Client: The target is a VOC domain-containing protein from the Terrabacteria group, possibly just one domain of it.

Target sequence: MPNPVTWFEIMGKDSAGLQQFYRDVFGWKMSVPVAEMGNYSMLEDHEPGIGGGLGDEMGGGNRVSVYVSVDDPQRYLDKAARAGAEVLMPVTTITPDTTIAMFRDPAGNVTGIMKASPRPQQSTARRASSPTRARRSAASGRKKATGRKTSARKKSTTRSARGGRTRRRR

Starting minibinder: MTPEEIEELFEEFRESGKSPVEAVIEVFERLNEEGFEITLETFAALFKLARDYGDPDAYDVVEFYFAAVFFKKSR

Modelled complex:
């Protein structure tokens, strides 16, 4: 299972003109631009293709960026850094379901990393009315019940509960 | 959290020595830790701060954060 690109961004000085260009050329349907966020507009109805956003470059220069979905953002950010990338944003959990990071590759391009959602197998399990499958399994797939103990030590990074999170004064 | 409270928190981090990028991240982490909902007002306030400091990396972080949150809503 490769680490796919799952989001892109195209940023330019004239974001409205840029958005209209892509609408005219490719017929992209885009959300209402959000003025407070640099006129950012997101591609709609993009599936099965890749979704993306178009907005104002706001001093960072015209650019196209990609965002890669990975199972372990910290591992891939470390790997990118060892390969010569500059870390722009460390692994950051935005919400409980959303973890991201950003780096600049050795050529200066910004690339994003997003944690892939844990995806259960989407194969439609054969209906529960498929007992033949269960009987077949019993005939050939006996389960060894030897004690596979989960004795692997989980290494917890226990943060001190006293936090530099607040001063008492409010 | 109000936009004013977000600006005050950002400036606290800046005055403690955090870069604009780090301050943006710390604000988002605080909001998440305390269970505040991250709203468009949140993003707009931080976006304005990143722009006012003239830091394109901070701007990109806020925009990526915004896209990440709203990406799952674009269904």
């Amino acid at each position: 299972m490769p680490n796919p690109v799952t989001w892109f961004e195209i940023m330019g000085k004239d974001s409205a003109g840029l958005q209209q260009f892509y609408r005219d050329v490719f017929g992209w349907k885009m959300s209402v631009p959000v003025a407070e966020m640099g006129n950012y507009s997101m591609l709609e109805d993009h599936e099965p293709g890749i979704g993306g956003g178009l907005g104002d470059e706001m001093g960072g220069g015209n650019r196209v960026s990609v965002y890669v979905s990975v199972d372990d953002p910290q591992r891939y950010l470390d790997k990118a850094a060892r390969a010569g990338a500059e870390v722009l944003m460390p692994v950051t959990t935005i919400t409980p379901d959303t973890t991201i990071a950003m780096f600049r590759d050795p050529a200066g391009n910004v690339t994003g990393i997003m944690k892939a959602s844990p995806r259960p197998q989407q194969s439609t399990a054969r209906r529960a009315s498929s007992p033949t499958r269960a009987r077949r399994s019993a005939a050939s797939g006996r389960k060894k019940a030897t004690g596979r103990k989960t004795s692997a030590r989980k290494k917890s990074t226990t943060r001190s509960a006293r936090g530099g999170r607040t001063r008492r004064r409010r | 959290m109000t936009p004013e409270e977000i600006e005050e928190l950002f400036e606290e981090f800046r005055e403690s020595g955090k870069s604009p990028v780090e301050a943006v991240i710390e604000v988002f982490e605080r909001l998440n830790e305390e269970g505040f909902e991250i709203t468009l007002e949140t993003f707009a306030a931080l976006f304005k701060l990143a722009r006012d400091y003239g830091d394109p990396d901070a701007y990109d972080v806020v925009e990526f954060y915004f896209a990440a949150v709203f990406f799952k809503k674009s269904r």

Consultant: All structures and effects discussed here come from computation, not from experiment.

Client: What do the binder substitutions E34R, F64M and K72Q do?

Consultant: Predicted affinity stays about the same, so the starting sequence remains the working design. F64, on binder helix 4, lies against a largely hydrophobic patch on the target's strands. Methionine keeps target Y67, I100 and M102 but loses M89, G112 and M114, which suggests the full ring is dispensable. Positions 34 and 72 make little or no contact either way.

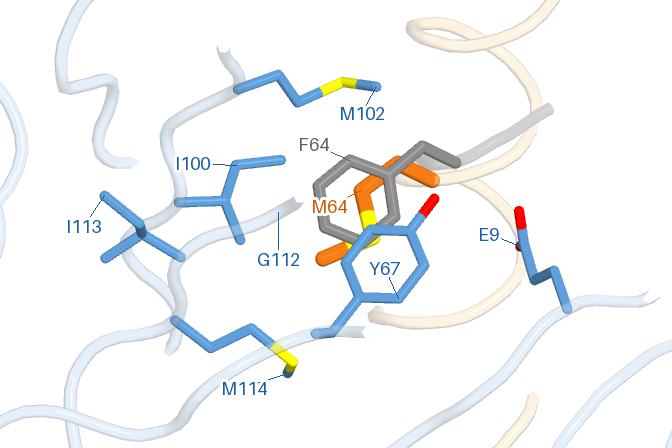
F64M beside target Y67, I100 and M102, with the old side chain gray, the new one orange and target residues blue. Each close-up shows one of several predicted models, with close polar atoms joined by dashes; a bond that most other predictions lack is treated as absent in the text.

Client: What about I25V, E34D and A44L?

Consultant: This mutant is computed to be neutral and is set aside. On helix 2, the shorter V25 still meets target M89 and P90 but no longer reaches T92. On helix 3, L44 trades target E36 for M37, while D34 stays out of contact.

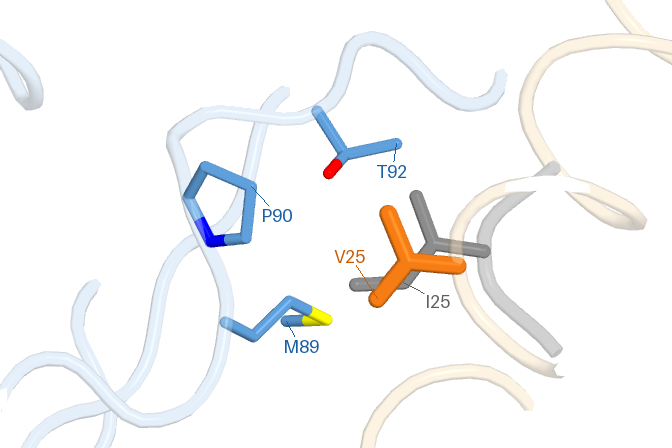
I25V with target M89, P90 and T92.

Client: And R51W, D57S and F66I?

Consultant: They are expected to hurt badly, and are dropped. In the working design, R51 rests on target M58, D57 forms a salt bridge with target R104, and F66 nestles among target M37, Y40 and M42. The mutant has no reliably predicted placement, so its contacts are unknown. Added bulk at 51, lost charge at 57 or the missing ring at 66 could each be responsible.

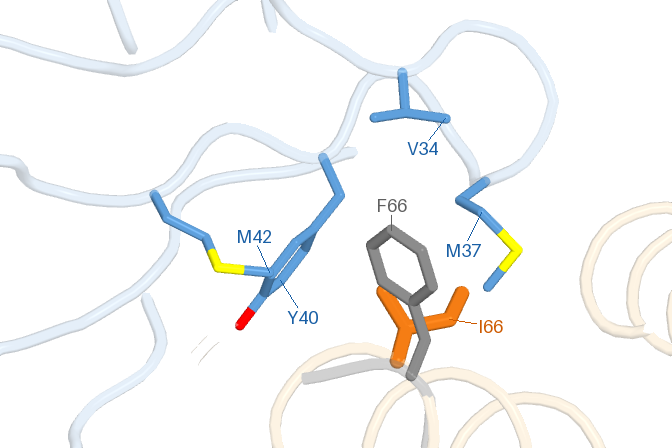
F66I, laid onto the earlier design's pose, with target V34, M37, Y40 and M42.

Client: How do E63M, F66W and A67V fare?

Consultant: Predicted affinity increases, and this becomes the working design. All three sit on helix 4 and touch target Y40. M63 removes a charge from hydrophobic surroundings and exchanges target M11 for M37. The larger W66 keeps the phenylalanine's partners and adds target V34, while V67 puts more bulk against target W7 and Y40. Better nonpolar filling probably explains the gain, though no substitution can be credited alone.

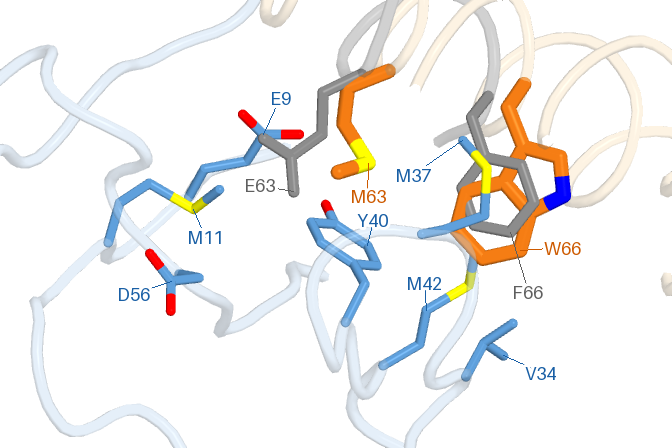
E63M and F66W near target V34, M37, Y40 and M42.

Client: What happens with F47R, P56Q and Y65A?

Consultant: They are computed to be strongly favorable, and all are carried forward. R47, on helix 3, gives up target G38 and M58 but stays against M37 and hydrogen-bonds to the E36 backbone. Q56 bonds to the backbone of target G60, which the proline side chain cannot do. A65 keeps only target I94, losing M89 and I100. Elsewhere, binder V69 gains target I94 and T95, L40 gains target M37, and Y59 loses a backbone bond. The new bonds to target loops may contribute, as may the room freed at 65.

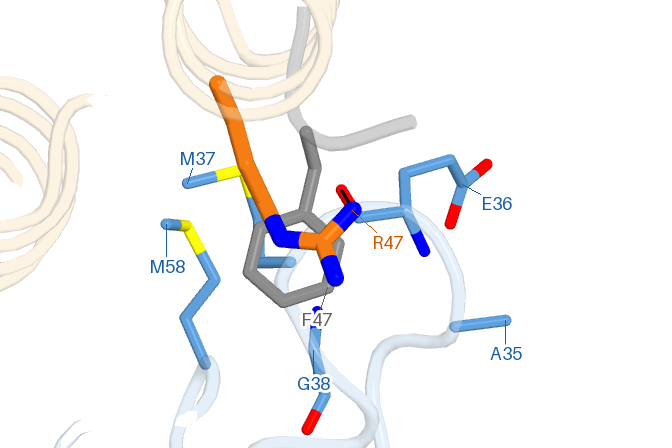
F47R with target E36, M37, G38 and M58.

Client: And E29Y, F64S and K72R?

Consultant: Predicted affinity barely moves, so they are not kept. S64 sheds much of the ring's packing but hydrogen-bonds to target Y67. Y29 leans on target T92, which binder I25 loses, and R72 only brushes target D97. Gains and losses may cancel.

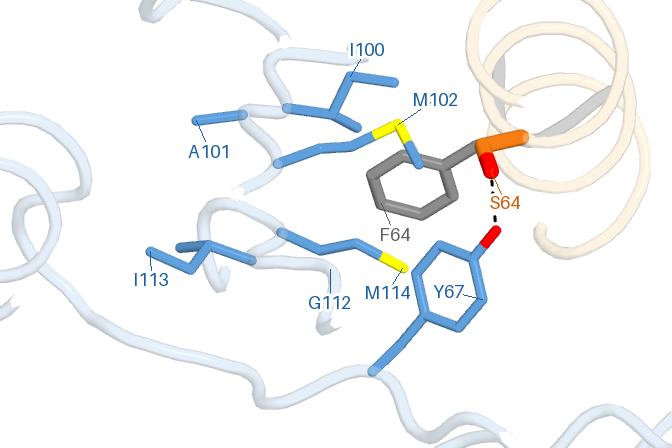
F64S with target Y67, I100, M102 and M114.

Client: What about N32Y, R47H and M63I?

Consultant: They are expected neither to help nor to hurt, and the working design stands. Y32, on helix 2, turns glancing contact into packing against target T93, T95 and P96, and also reaches R133. H47 preserves the bond to the target E36 backbone, and I63 keeps target M37 and Y40. The binder shifts, however, with I25 losing target T92 and A65 losing target I94, perhaps offsetting any gain.

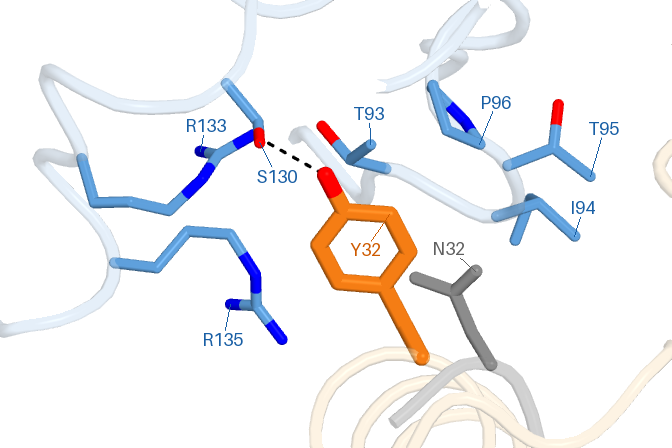
N32Y with target T93, T95, P96 and R133.

Client: What do N32F, R51I and Y59H do?

Consultant: These are expected to help, and they enter the working design. F32 lays its ring on target T93, T95 and P96, which asparagine only grazed. I51 and H59 both stay against target M58, where an uncharged isoleucine may suit better than arginine. Binder A65 and F71 lose target I94 and W7, respectively. The new ring is a tempting explanation, but tyrosine made similar contacts without a net gain, so the cause remains uncertain.

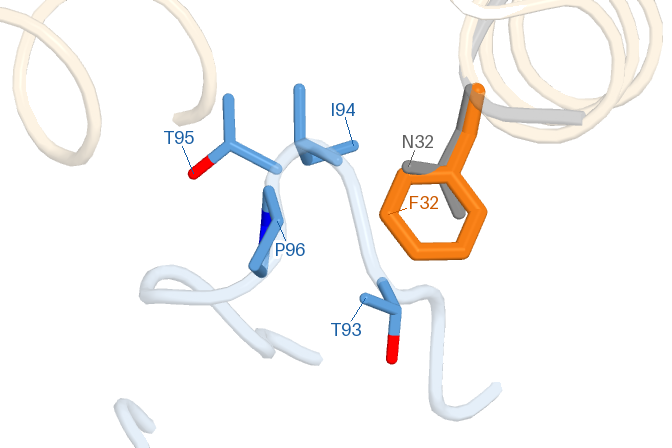
N32F with target T93, I94, T95 and P96, the old binder laid onto the new pose.

Client: And E22D, F71L and S74T?

Consultant: Predicted affinity is essentially unchanged, so they are left out. The binder shifts, and L71, late in helix 4, touches target W7 where phenylalanine touched M42, while binder F70 picks up M42. That looks like an even exchange. Neither D22 nor T74 makes lasting contact.

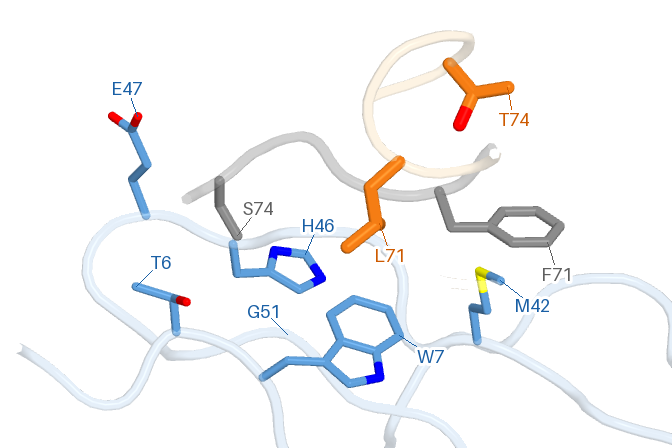
F71L and S74T near target T6, W7, M42 and H46.

Client: How about F28L, V61I and F64G?

Consultant: The combination is computed to be neutral and is not adopted. G64 retains only faint contact with target Y67, I100 and M102, and L28 loosens its hold on target I94. I61 keeps target M89 and swaps M102 for L88. The binder moves, bringing F32 onto target I94 and A44 onto target E36, which may compensate.

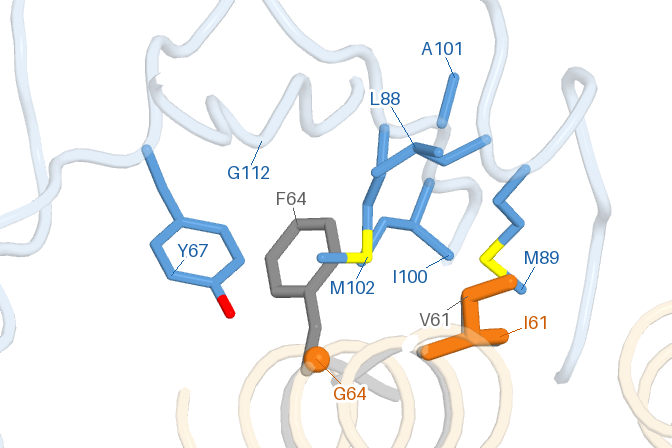
F64G and V61I with target Y67, L88, M89, I100 and M102.

Client: What if F64G comes with V21A and W66F?

Consultant: Predicted affinity again holds level, and the working design stays. F66 keeps target M37 and Y40 but loses V34, and A21 loses a marginal contact with target L88. With the ring gone from 64, binder V67 reaches target Y67 and D57 reaches target L88. Neighbors seem able to make up for that ring.

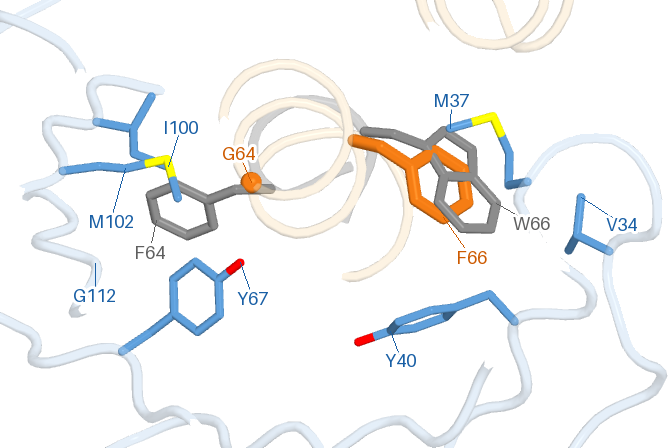
F64G and W66F with target V34, M37, Y40, Y67 and M102.

Client: What about L40I, V61Y and F71D?

Consultant: Predicted affinity decreases sharply, and the mutant is discarded. Y61 reaches target I100 and hydrogen-bonds to T92, but the binder shifts and I25 loses target M89. I40 exchanges target V34 for E36, and D71 puts a charge against target W7. Crowding at 61 or the cost of shielding that charge from water could outweigh the new bond.

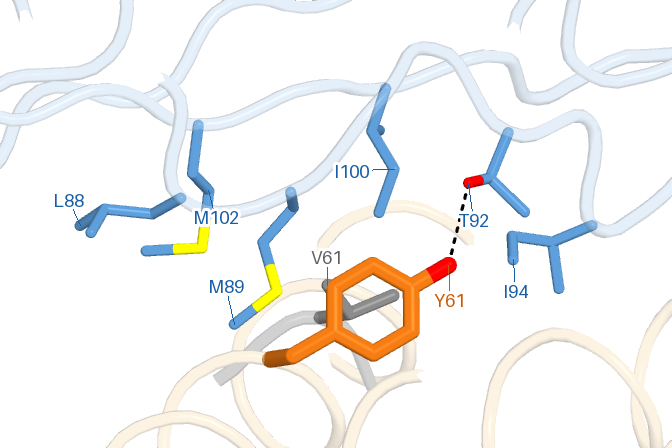
V61Y with target M89, T92, I100 and M102.

Client: And F64G, F70W and K72N?

Consultant: They are computed to be favorable, making this the working design. Neither F70 nor K72 had steady contact. Now W70 packs against target W7 and M42, and N72 hydrogen-bonds to target T98 and the D97 backbone. G64 again makes little contact, and the binder shifts, bringing D57 and V61 onto target L88. Since both earlier F64G mutants were neutral, the gain more plausibly comes from W70 or N72, though glycine may allow the fit.

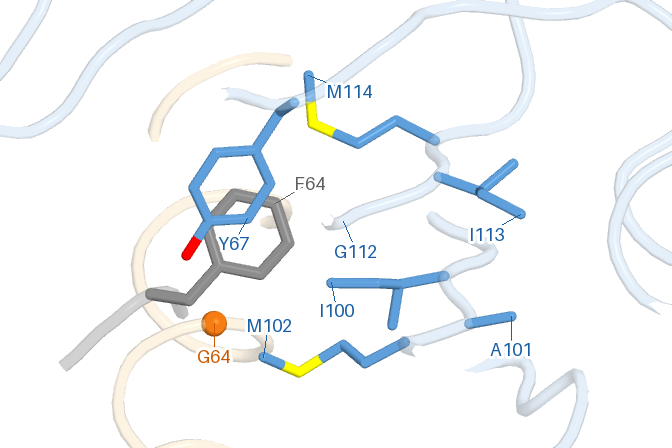
F64G with target Y67, I100, M102 and M114.

Client: What do D55S, F71Y and R75N do?

Consultant: No real change in affinity is predicted, so they are not kept. Y71 meets target T6, W7 and M114 just as phenylalanine does, so its hydroxyl apparently adds little. N75, at the binder's tail, loses target Q121, and loop position 55 stays clear of the target.

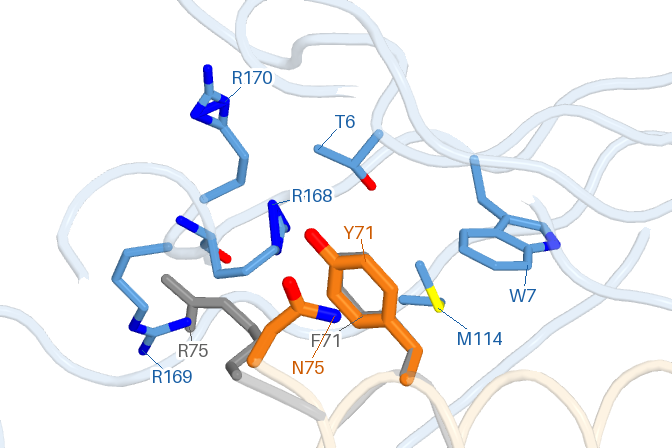
F71Y and R75N with target T6, W7 and M114, the old binder laid onto the new pose.

Client: And K18L with D55S and F71Y?

Consultant: This too is computed to be neutral and is set aside. Loop positions 18 and 55 make no steady contact, and Y71 keeps the same partners. Binder R75 comes near target R119, a like charge, with no evident net cost.

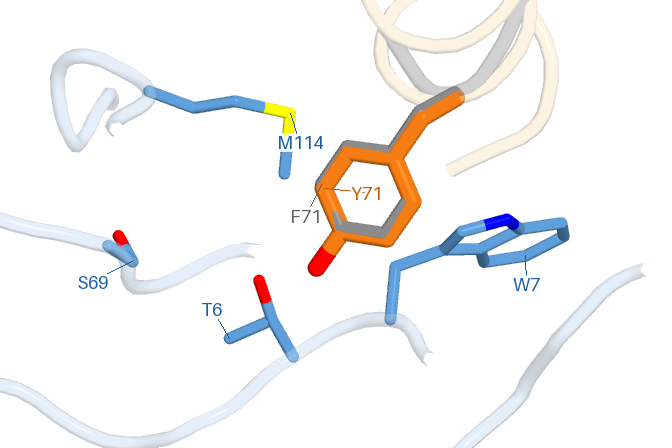
F71Y with target T6, W7, S69 and M114.

Client: Which design is best overall?

Consultant: The working design that took up F64G, F70W and K72N, whose predicted affinity is far above the start and whose interface is confidently modelled. Its sequence is: MTPEEIEELFEEFRESGKSPVEAVIEVFERLFEEGFEITLETFAALRKLAIDYGDQDAHDVVMGAWVAVWFNKSR

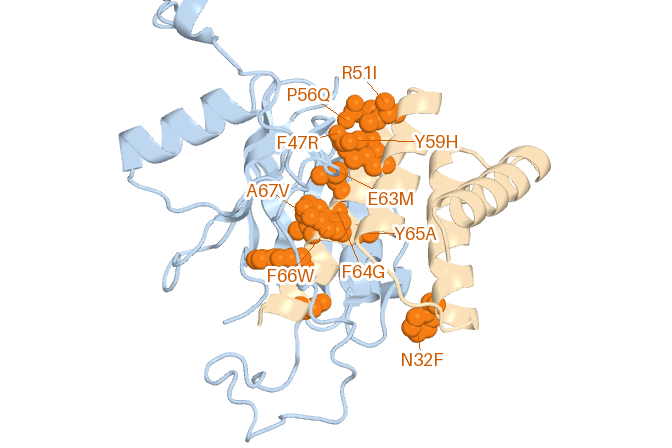
The final complex, with the target pale blue, the binder pale orange and side chains that differ from the start as orange spheres.

Client: So what does this target want from a binder?

Consultant: The predictions favor a largely hydrophobic helix 4, with nonpolar side chains at 63 and 67 and aromatics at 66, 70 and 71 covering target W7, M37, Y40, M42 and M114. Position 64 tolerates even glycine, and 65 can be small. Alongside, binder I25, F28 and F32 cover the target stretch from M89 to P96, while I51 and H59 meet target M58.

Around that core, they favor hydrogen-bond donors at 47, 56 and 72 for the target's loop backbone, and the best design retains salt bridges from binder D57 and D60 to target R104 and R63. They argue against combining R51W, D57S and F66I, or L40I, V61Y and F71D. Because those substitutions came in groups, keeping the acid at 57, a ring at 66, modest bulk at 61 and no charge at 71 is a precaution rather than a set of separately established rules.